# Nanobody substitutions against a RelE/ParE family toxin

The target is a type II toxin-antitoxin system RelE/ParE family toxin from Chloroflexota: MAYRVELLRTAAKELERLPTEAKQAVRRAIAALADDPRPRGSRKLAGGHDYYRIRIGDDRVLYEVRARQVLVLLIAVGHRRDIYR

The starting nanobody binder, numbered sequentially like the target: DVQLVESGGGLVQAGGSLRLSCAASGFSFDIYLMYWGRQAPGKGREWVSGINPDGDNTAYASSVKGRFTISRDNAKNTLYLQMNNLKPEDTALYYCVKDSSITSKVSLSLDNADYWGQGTQVTVSS

The two are predicted to dock like this:
């Protein structure tokens, strides 16, 4: 069962601003979440929600897994240390 | 602003060929799934074909499989549809469609489409 991967508008803009090589590496890692929303190296965040973080080089992606909807929702894409709450 | 501008439609005899183009701007074309859709007179919109960002995963509606070929040129921000062996039932307004998601697999529906072009008319005479 493959998950649909969607982006919040703000996350899409953050991804689009990355340099080309980083943008494509992050996109491919995000696309792979469709087949495995909790890949090795993913980290579940505290707070009682299905929020996860992955790192791709110097970038990180914050996302939510909505299992009932078979959906991965990208919340943020950031270059620096993750301070999103 | 996102813009999708289709071209290449026209009147063609059955058995003929056309190549549609879609010029995309206002977004990073190279990271999104892209589709062709169509709408025949008096009918709903129909998914025709889709292609992933890398261009290595494609899908086609059964009615066009083997006759139509979708492709993209990410350096030129352009989506293409090569249509061969055209039939009168292919007559429709053809739309370039941007998907809202970024997956490696082409969706077989237009449910997540967020932007549509104005369309280019294809008319196939018998």
């Amino acid at each position: 069962m493959a998950y649909r991967v969607e982006l919040l508008r703000t996350a899409a803009k953050e991804l689009e601003r990355l340099p080309t090589e980083a943008k494509q590496a992050v996109r491919r890692a995000i696309a792979a979440l469709a087949d495995d929303p909790r890949p090795r190296g993913s980290r579940k965040l505290a707070g009682g929600h299905d929020y996860y973080r992955i790192r791709i080089g110097d970038d990180r992606v914050l996302y939510e897994v909505r299992a009932r909807q078979v959906l991965v929702l990208l919340i943020a894409v950031g270059h620096r240390r993750d301070i999103y709450r | 602003d996102v813009q999708l501008v289709e071209s290449g439609g026209g009147l063609v005899q059955a058995g003929g060929s056309l190549r549609l183009s879609c010029a995309a701007s206002g977004f990073s074309f190279d990271i999104y799934l892209m589709y062709w859709g169509r709408q025949a007179p008096g009918k709903g919109r129909e998914w025709v074909s889709g292609i992933n960002p890398d261009g290595d995963n494609t899908a086609y509606a059964s009615s066009v499989k083997g006759r139509f070929t979708i492709s993209r040129d990410n350096a030129k921000n352009t989506l293409y549809l090569q249509m061969n062996n055209l039939k009168p039932e292919d007559t429709a307004l053809y739309y370039c469609v941007k998907d809202s998601s970024i997956t490696s697999k082409v969706s077989l529906s237009l449910d997540n489409a967020d932007y549509w072009g104005q369309g280019t008319q294809v008319t196939v005479s018998s």

All structures and binding effects here are computed rather than measured, and may be mistaken.

## 1. S104V + K105P + N112G

In the binder's CDR3, K105 forms a salt bridge with target D35, while S104 grazes target A31 and N112 grazes target R4 and E6. Does binding go down?

Prediction: Yes, sharply, and the starting design remains the current lead. No reliable binding mode emerges. Proline removes a charge pair and restricts the backbone, but any of the substitutions could be responsible.

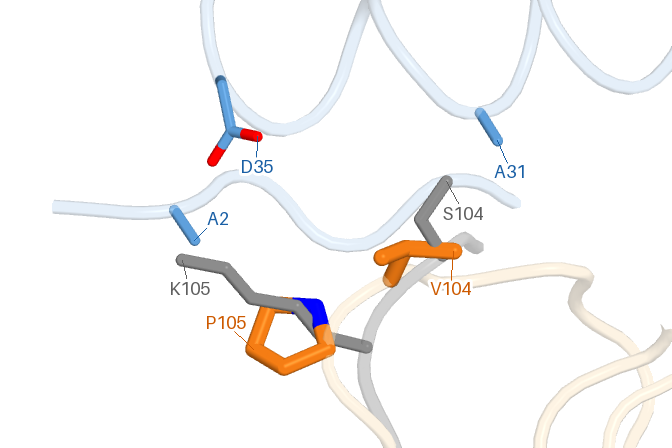
K105P and S104V near target A31 and D35, with old side chains gray, new ones orange and target residues blue. Each close-up shows one of several predicted models, with close polar atoms joined by dashes; the description keeps to bonds found in a majority of the models.

## 2. D54Q

Binder D54, in CDR2, forms salt bridges with target R27 and R28. Would glutamine make the binder better?

Prediction: Probably not; it looks far worse, with no dependable placement. Neutral glutamine cannot form salt bridges, suggesting that this design relies on an acid beside the arginines.

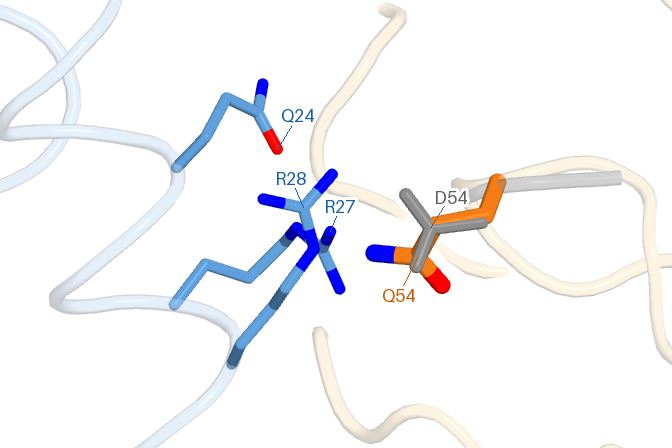
D54Q near target Q24, R27 and R28.

## 3. D30E + S101I + N112D

Binder D30, in CDR1, pairs with target K23 and hydrogen-bonds to target Q24. S101 and N112 lightly touch the target's V5 and R4/E6, respectively. Gain, loss or wash?

Prediction: A large loss, leaving the complex uncertain. D30E preserves charge, so its extra length or the CDR3 substitutions may be responsible.

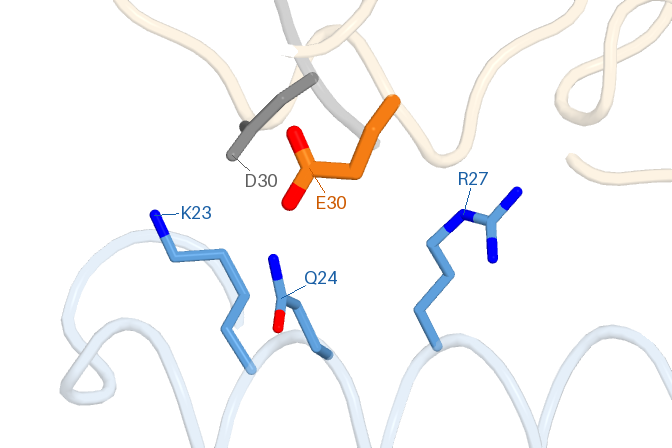
D30E near target K23, Q24 and R27.

## 4. I31N

Binder I31, in CDR1, rests against target L15, K23 and R27. Does the mutant lose or gain affinity?

Prediction: It loses a great deal and finds no convincing fit. Polar asparagine probably suits neither the leucine nor the hydrocarbon stems of the basic residues.

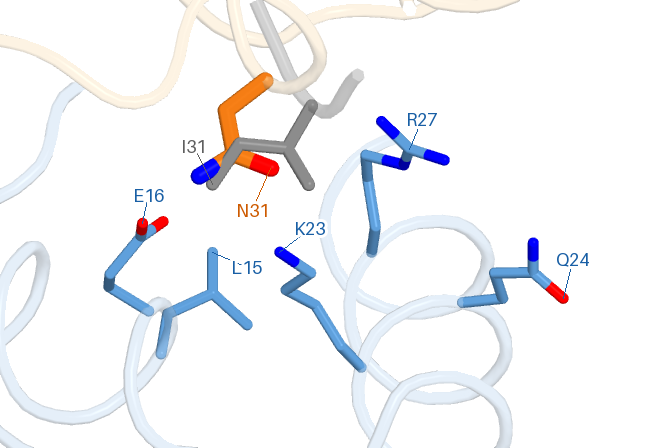
I31N near target L15, K23 and R27.

## 5. D30E + D54T + S101P

Binder D30 and D54 pair with target K23 and R27/R28, respectively, and S101 skims target V5. What is the net effect on binding?

Prediction: A heavy loss, with no trustworthy complex. Removing the charge at 54 may suffice, though proline could also distort CDR3.

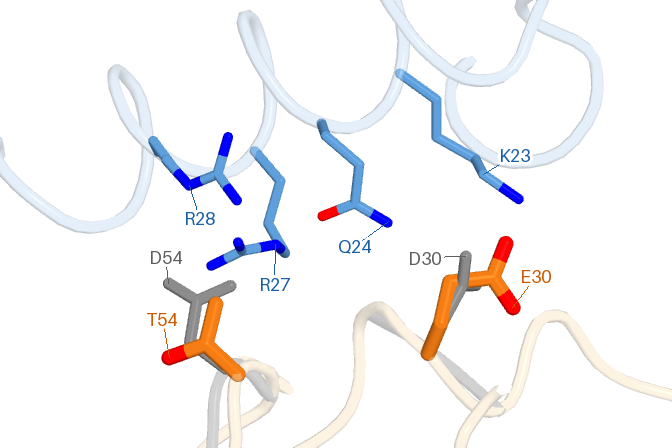
D30E and D54T near target K23, R27 and R28.

## 6. Y32E + D54I + I102V

Binder Y32 hydrogen-bonds to target E16, D54 bridges the two arginines, and I102 nestles against target L7, R27 and I30. Would one anticipate weaker binding?

Prediction: Yes, much weaker, and docking is unreliable. Plausible costs include an acid facing target E16, lost salt bridges and reduced hydrophobic bulk.

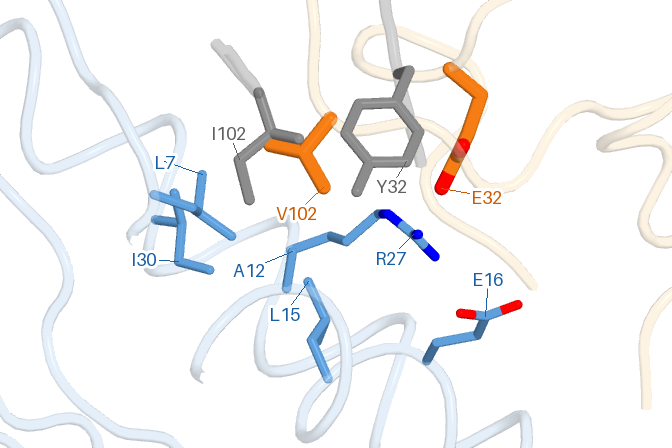
I102V and Y32E near target L7, E16, R27 and I30.

## 7. D30E + Y32L + D54P

These binder residues make polar contacts with target K23/Q24, E16 and R27/R28, respectively. Does binding drop?

Prediction: Yes, steeply, with no clear arrangement on the target. Leucine lacks the tyrosine's hydroxyl and proline lacks the aspartate's charge, and either could matter.

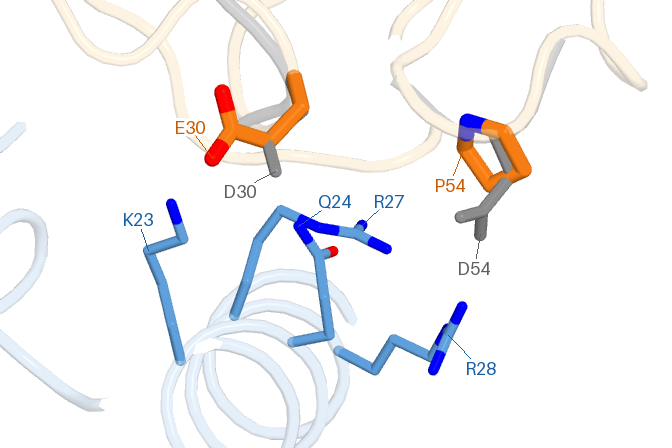
D30E and D54P near target K23, R27 and R28.

## 8. I31M + S100V + S101M

Binder I31 lies against target L15, K23 and R27, while S100 and S101 brush target E6 and V5, respectively. Would this improve the binder?

Prediction: Probably not; it looks far worse and has no credible binding mode. Methionine keeps position 31 hydrophobic, so crowding where the small serines meet the target's strand is one possible cause.

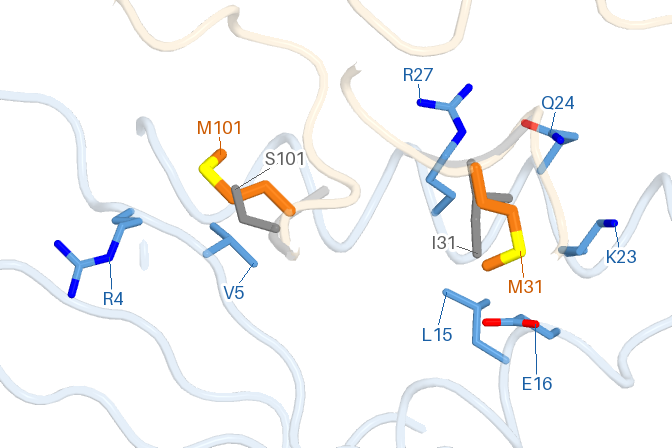
I31M and S101M near target V5, L15 and R27.

## 9. D54K + S101E + S104V

Binder D54 pairs with target R27 and R28, while S101 and S104 skim target V5 and A31, respectively. Gain, loss or wash?

Prediction: A loss, with uncertain placement. Lysine could repel the arginines, though the contacts do not explain why this charge reversal falls less far than D54Q.

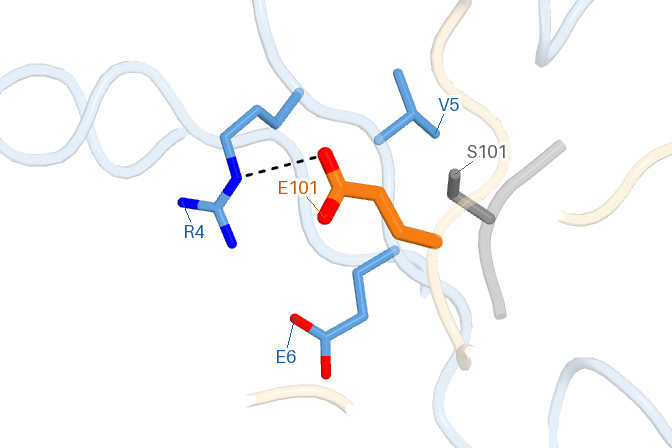
S101E near target R4, V5 and E6.

## 10. I31M + P53R + Y115D

Binder I31 contacts target L15, K23 and R27, and CDR2's P53 leans on target R27. Y115, in CDR3, has no consistent partner. Is affinity lost or gained?

Prediction: It is gained, and this mutant becomes the current lead. The binder shifts: M31 lies against target L15 and R27, R53 grazes target A31, and D115 forms a salt bridge with target R9.

Binder D30 trades target K23 and Q24 for a salt bridge with R27. Binder S28 swaps packing against target E16 for an added hydrogen bond, and S100 bonds backbone to backbone with target L7. These new polar links may explain the gain, but no substitution can be credited alone.

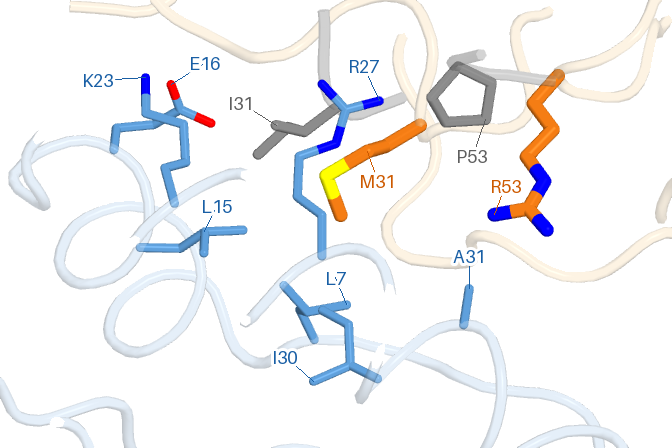
I31M and P53R near target L15, R27 and A31.

## 11. G26R + M31V + Y32F

In the current lead's CDR1, G26 brushes target E16, M31 contacts target L15 and R27, and Y32 now only skims target L7 and A12. What is the net effect?

Prediction: A large loss in binding, with no reliable fit. Valine may lack methionine's reach, while replacing glycine could strain the loop.

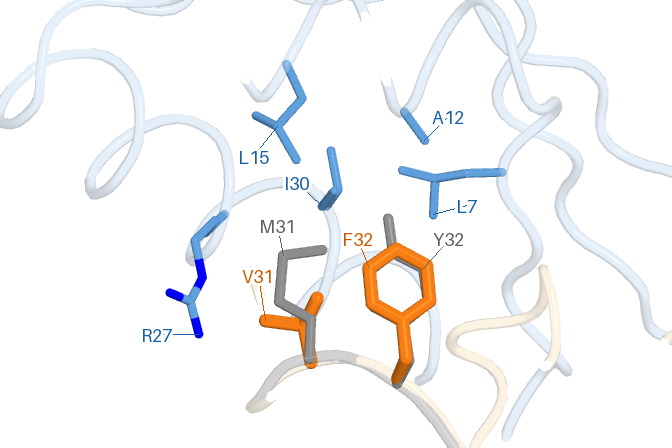
M31V and Y32F near target L7, L15 and R27.

## 12. Y32R

Binder Y32 makes only glancing contact with target L7 and A12. Should weaker binding be expected?

Prediction: Yes, far weaker, and the complex becomes uncertain. Such light contacts hardly explain it. A charge may be unwelcome beside these nonpolar residues, or tyrosine may support the loop's shape.

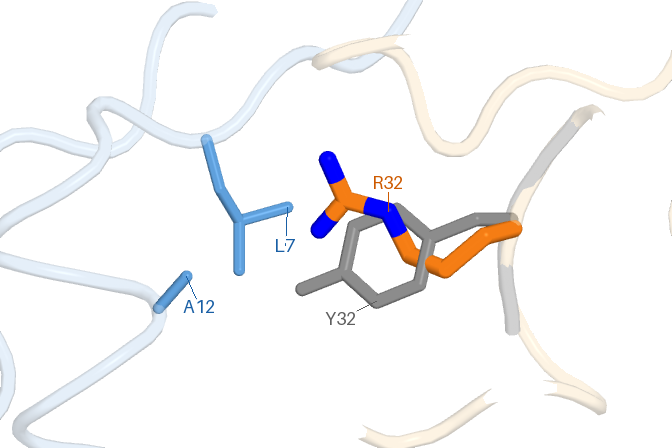
Y32R near target L7 and A12.

## 13. D30S + D99F + T103Q

Binder D30 and D99 form salt bridges with target R27 and R4, respectively, and T103 sits against target R4 and V5. Does binding decrease?

Prediction: Yes, greatly, with no dependable placement. Removing both acids probably hurts against these arginines, though T103Q may contribute.

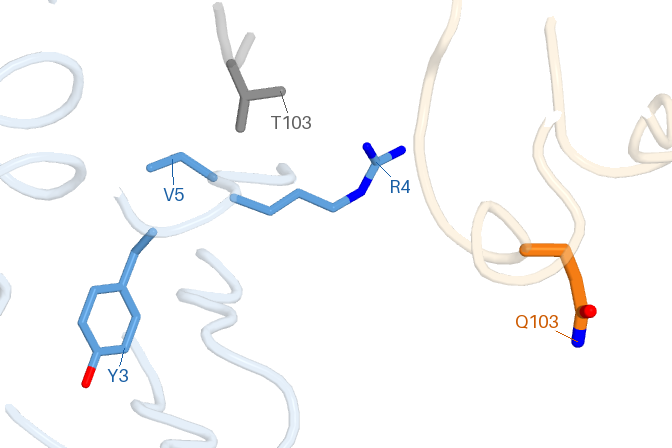
T103Q near target Y3, R4 and V5.

## 14. G26D + N112T + D115E

Binder G26 grazes target E16, N112 grazes target R4 and E6, and D115 pairs with target R9. Would this make a better binder?

Prediction: Probably, yes, and it becomes the current lead. E115 keeps the salt bridge, T112 keeps the light contacts, and D26 has no regular partner. Binder R53 also approaches the like charge of target R27. Glutamate's longer reach may help, but the contacts do not clearly explain the gain.

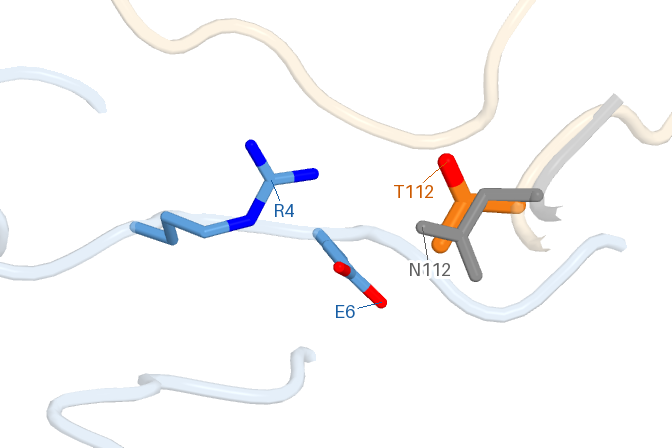
N112T near target R4 and E6.

## 15. M31E + S101F + T112N

Binder M31 now rests on target L7, L15 and R27, S101 hydrogen-bonds to the backbone of target V5, and T112 brushes target R4 and E6. Gain, loss or wash?

Prediction: A large loss, without a convincing complex. Glutamate probably suits the leucines poorly, and phenylalanine trades a hydrogen-bonding hydroxyl for bulk.

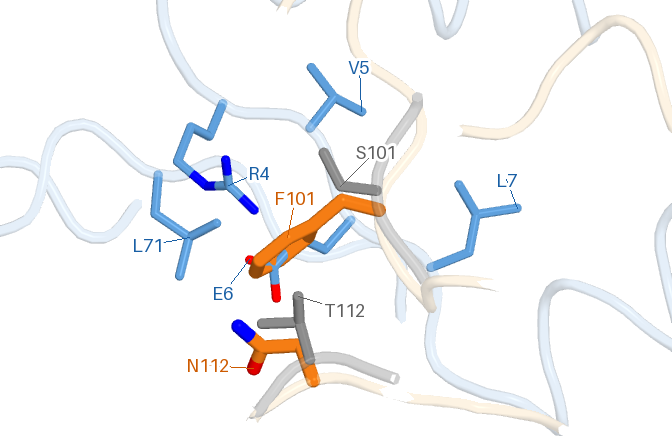
S101F and T112N near target R4, V5 and E6.

## 16. D114Q

Binder D114, in CDR3, lightly touches target L7 and R9. Does the mutant lose or gain affinity?

Prediction: It gains, becoming the current lead. Q114 hydrogen-bonds to the backbone of target L7, lies against target R9, and bonds to R9 through a backbone group. Glutamine is longer and can donate hydrogen bonds, which likely suits this exposed backbone.

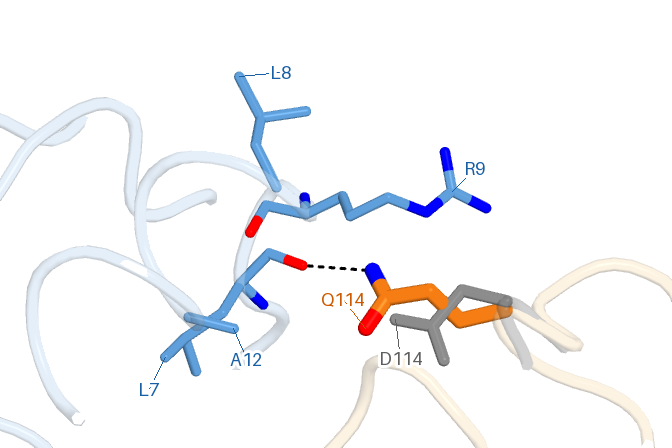
D114Q near target L7, L8 and R9.

## 17. F27K + Y32I + I102G

Binder F27 skims target E16, and Y32 skims target L7 and A12. I102 contacts target V5 and I30 and bonds backbone to backbone with V5. What is the net effect on binding?

Prediction: A severe loss, with no reliable docking. Glycine strips away a hydrophobic anchor, and losing both aromatic rings may unsettle CDR1.

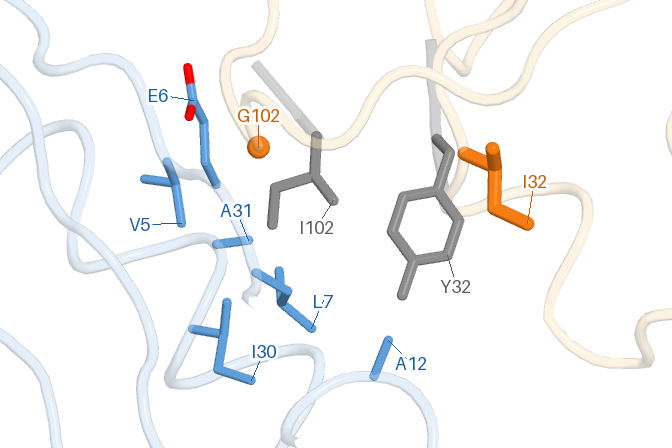
I102G and Y32I near target V5, L7 and I30.

## 18. Q114Y

Binder Q114 hydrogen-bonds to target L7 and R9 and rests against R9. Would one anticipate poorer binding?

Prediction: Yes, much poorer. Y114 makes no lasting target contact, probably because its rigid ring cannot reproduce the amide's fit against the backbone.

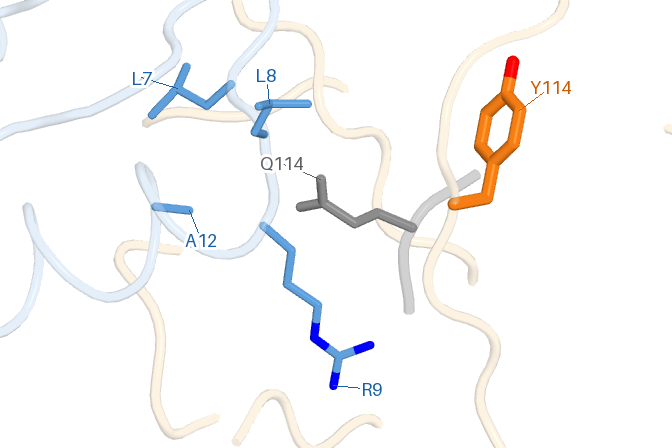
Q114Y near target L7, L8 and R9.

## 19. F27L + M31F + Y32F

Binder F27 brushes target E16, M31 contacts target L7, L15 and R27, and Y32 grazes target L7 and A12. Does binding go down?

Prediction: Yes, substantially. L27 still brushes target E16, F31 rests on target L15, R27 and I30, and F32 presses against target L7. These contacts do not explain the drop, although flexible methionine may fit better than a ring.

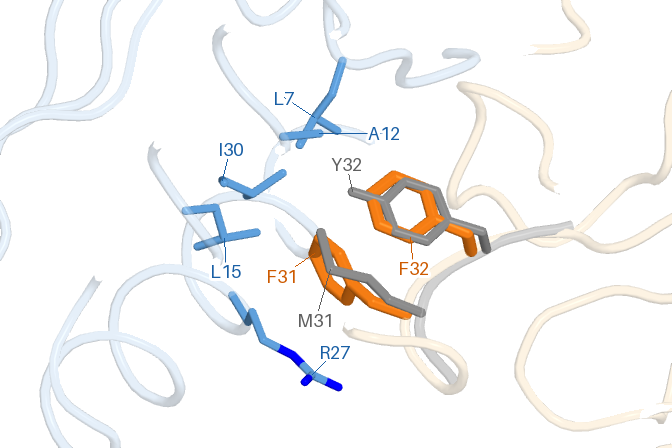
M31F and Y32F near target L7, L15, R27 and I30.

## What the predictions favor

The best design is mutant 16, carrying G26D + I31M + P53R + N112T + D114Q + Y115E. It is predicted to bind far better than the start, with a confidently modelled interface.

Its sequence: DVQLVESGGGLVQAGGSLRLSCAASDFSFDMYLMYWGRQAPGKGREWVSGINRDGDNTAYASSVKGRFTISRDNAKNTLYLQMNNLKPEDTALYYCVKDSSITSKVSLSLDTAQEWGQGTQVTVSS

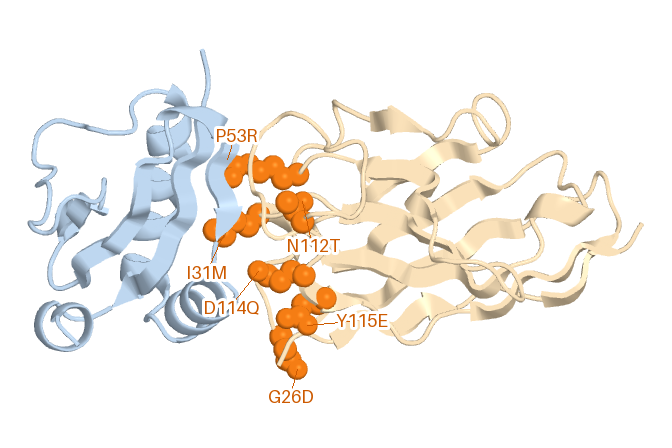
The final complex, with the target pale blue, the binder pale orange and substituted side chains as orange spheres.

The predictions favor hydrophobic side chains at binder 31 and 102: methionine against target L7, L15 and R27, and isoleucine against target V5 and I30. Along the target's strand, binder S100, S101, I102 and Q114 hydrogen-bond to the backbone of V5 and L7, while T103 rests on R4 and V5. Glutamine at 114 is the only gain traced to a single substitution.

Acids suit the surrounding basic residues: binder D30 pairs with target R27, E115 with R9, and framework D1 with K13. Binder S28 adds hydrogen bonds to target E16.

Single substitutions argue against asparagine at binder 31, arginine at 32, tyrosine at 114 and, at least in the starting arrangement, removing the acid at 54. Replacing S101 also looks unfavorable, though that evidence comes only from combined substitutions.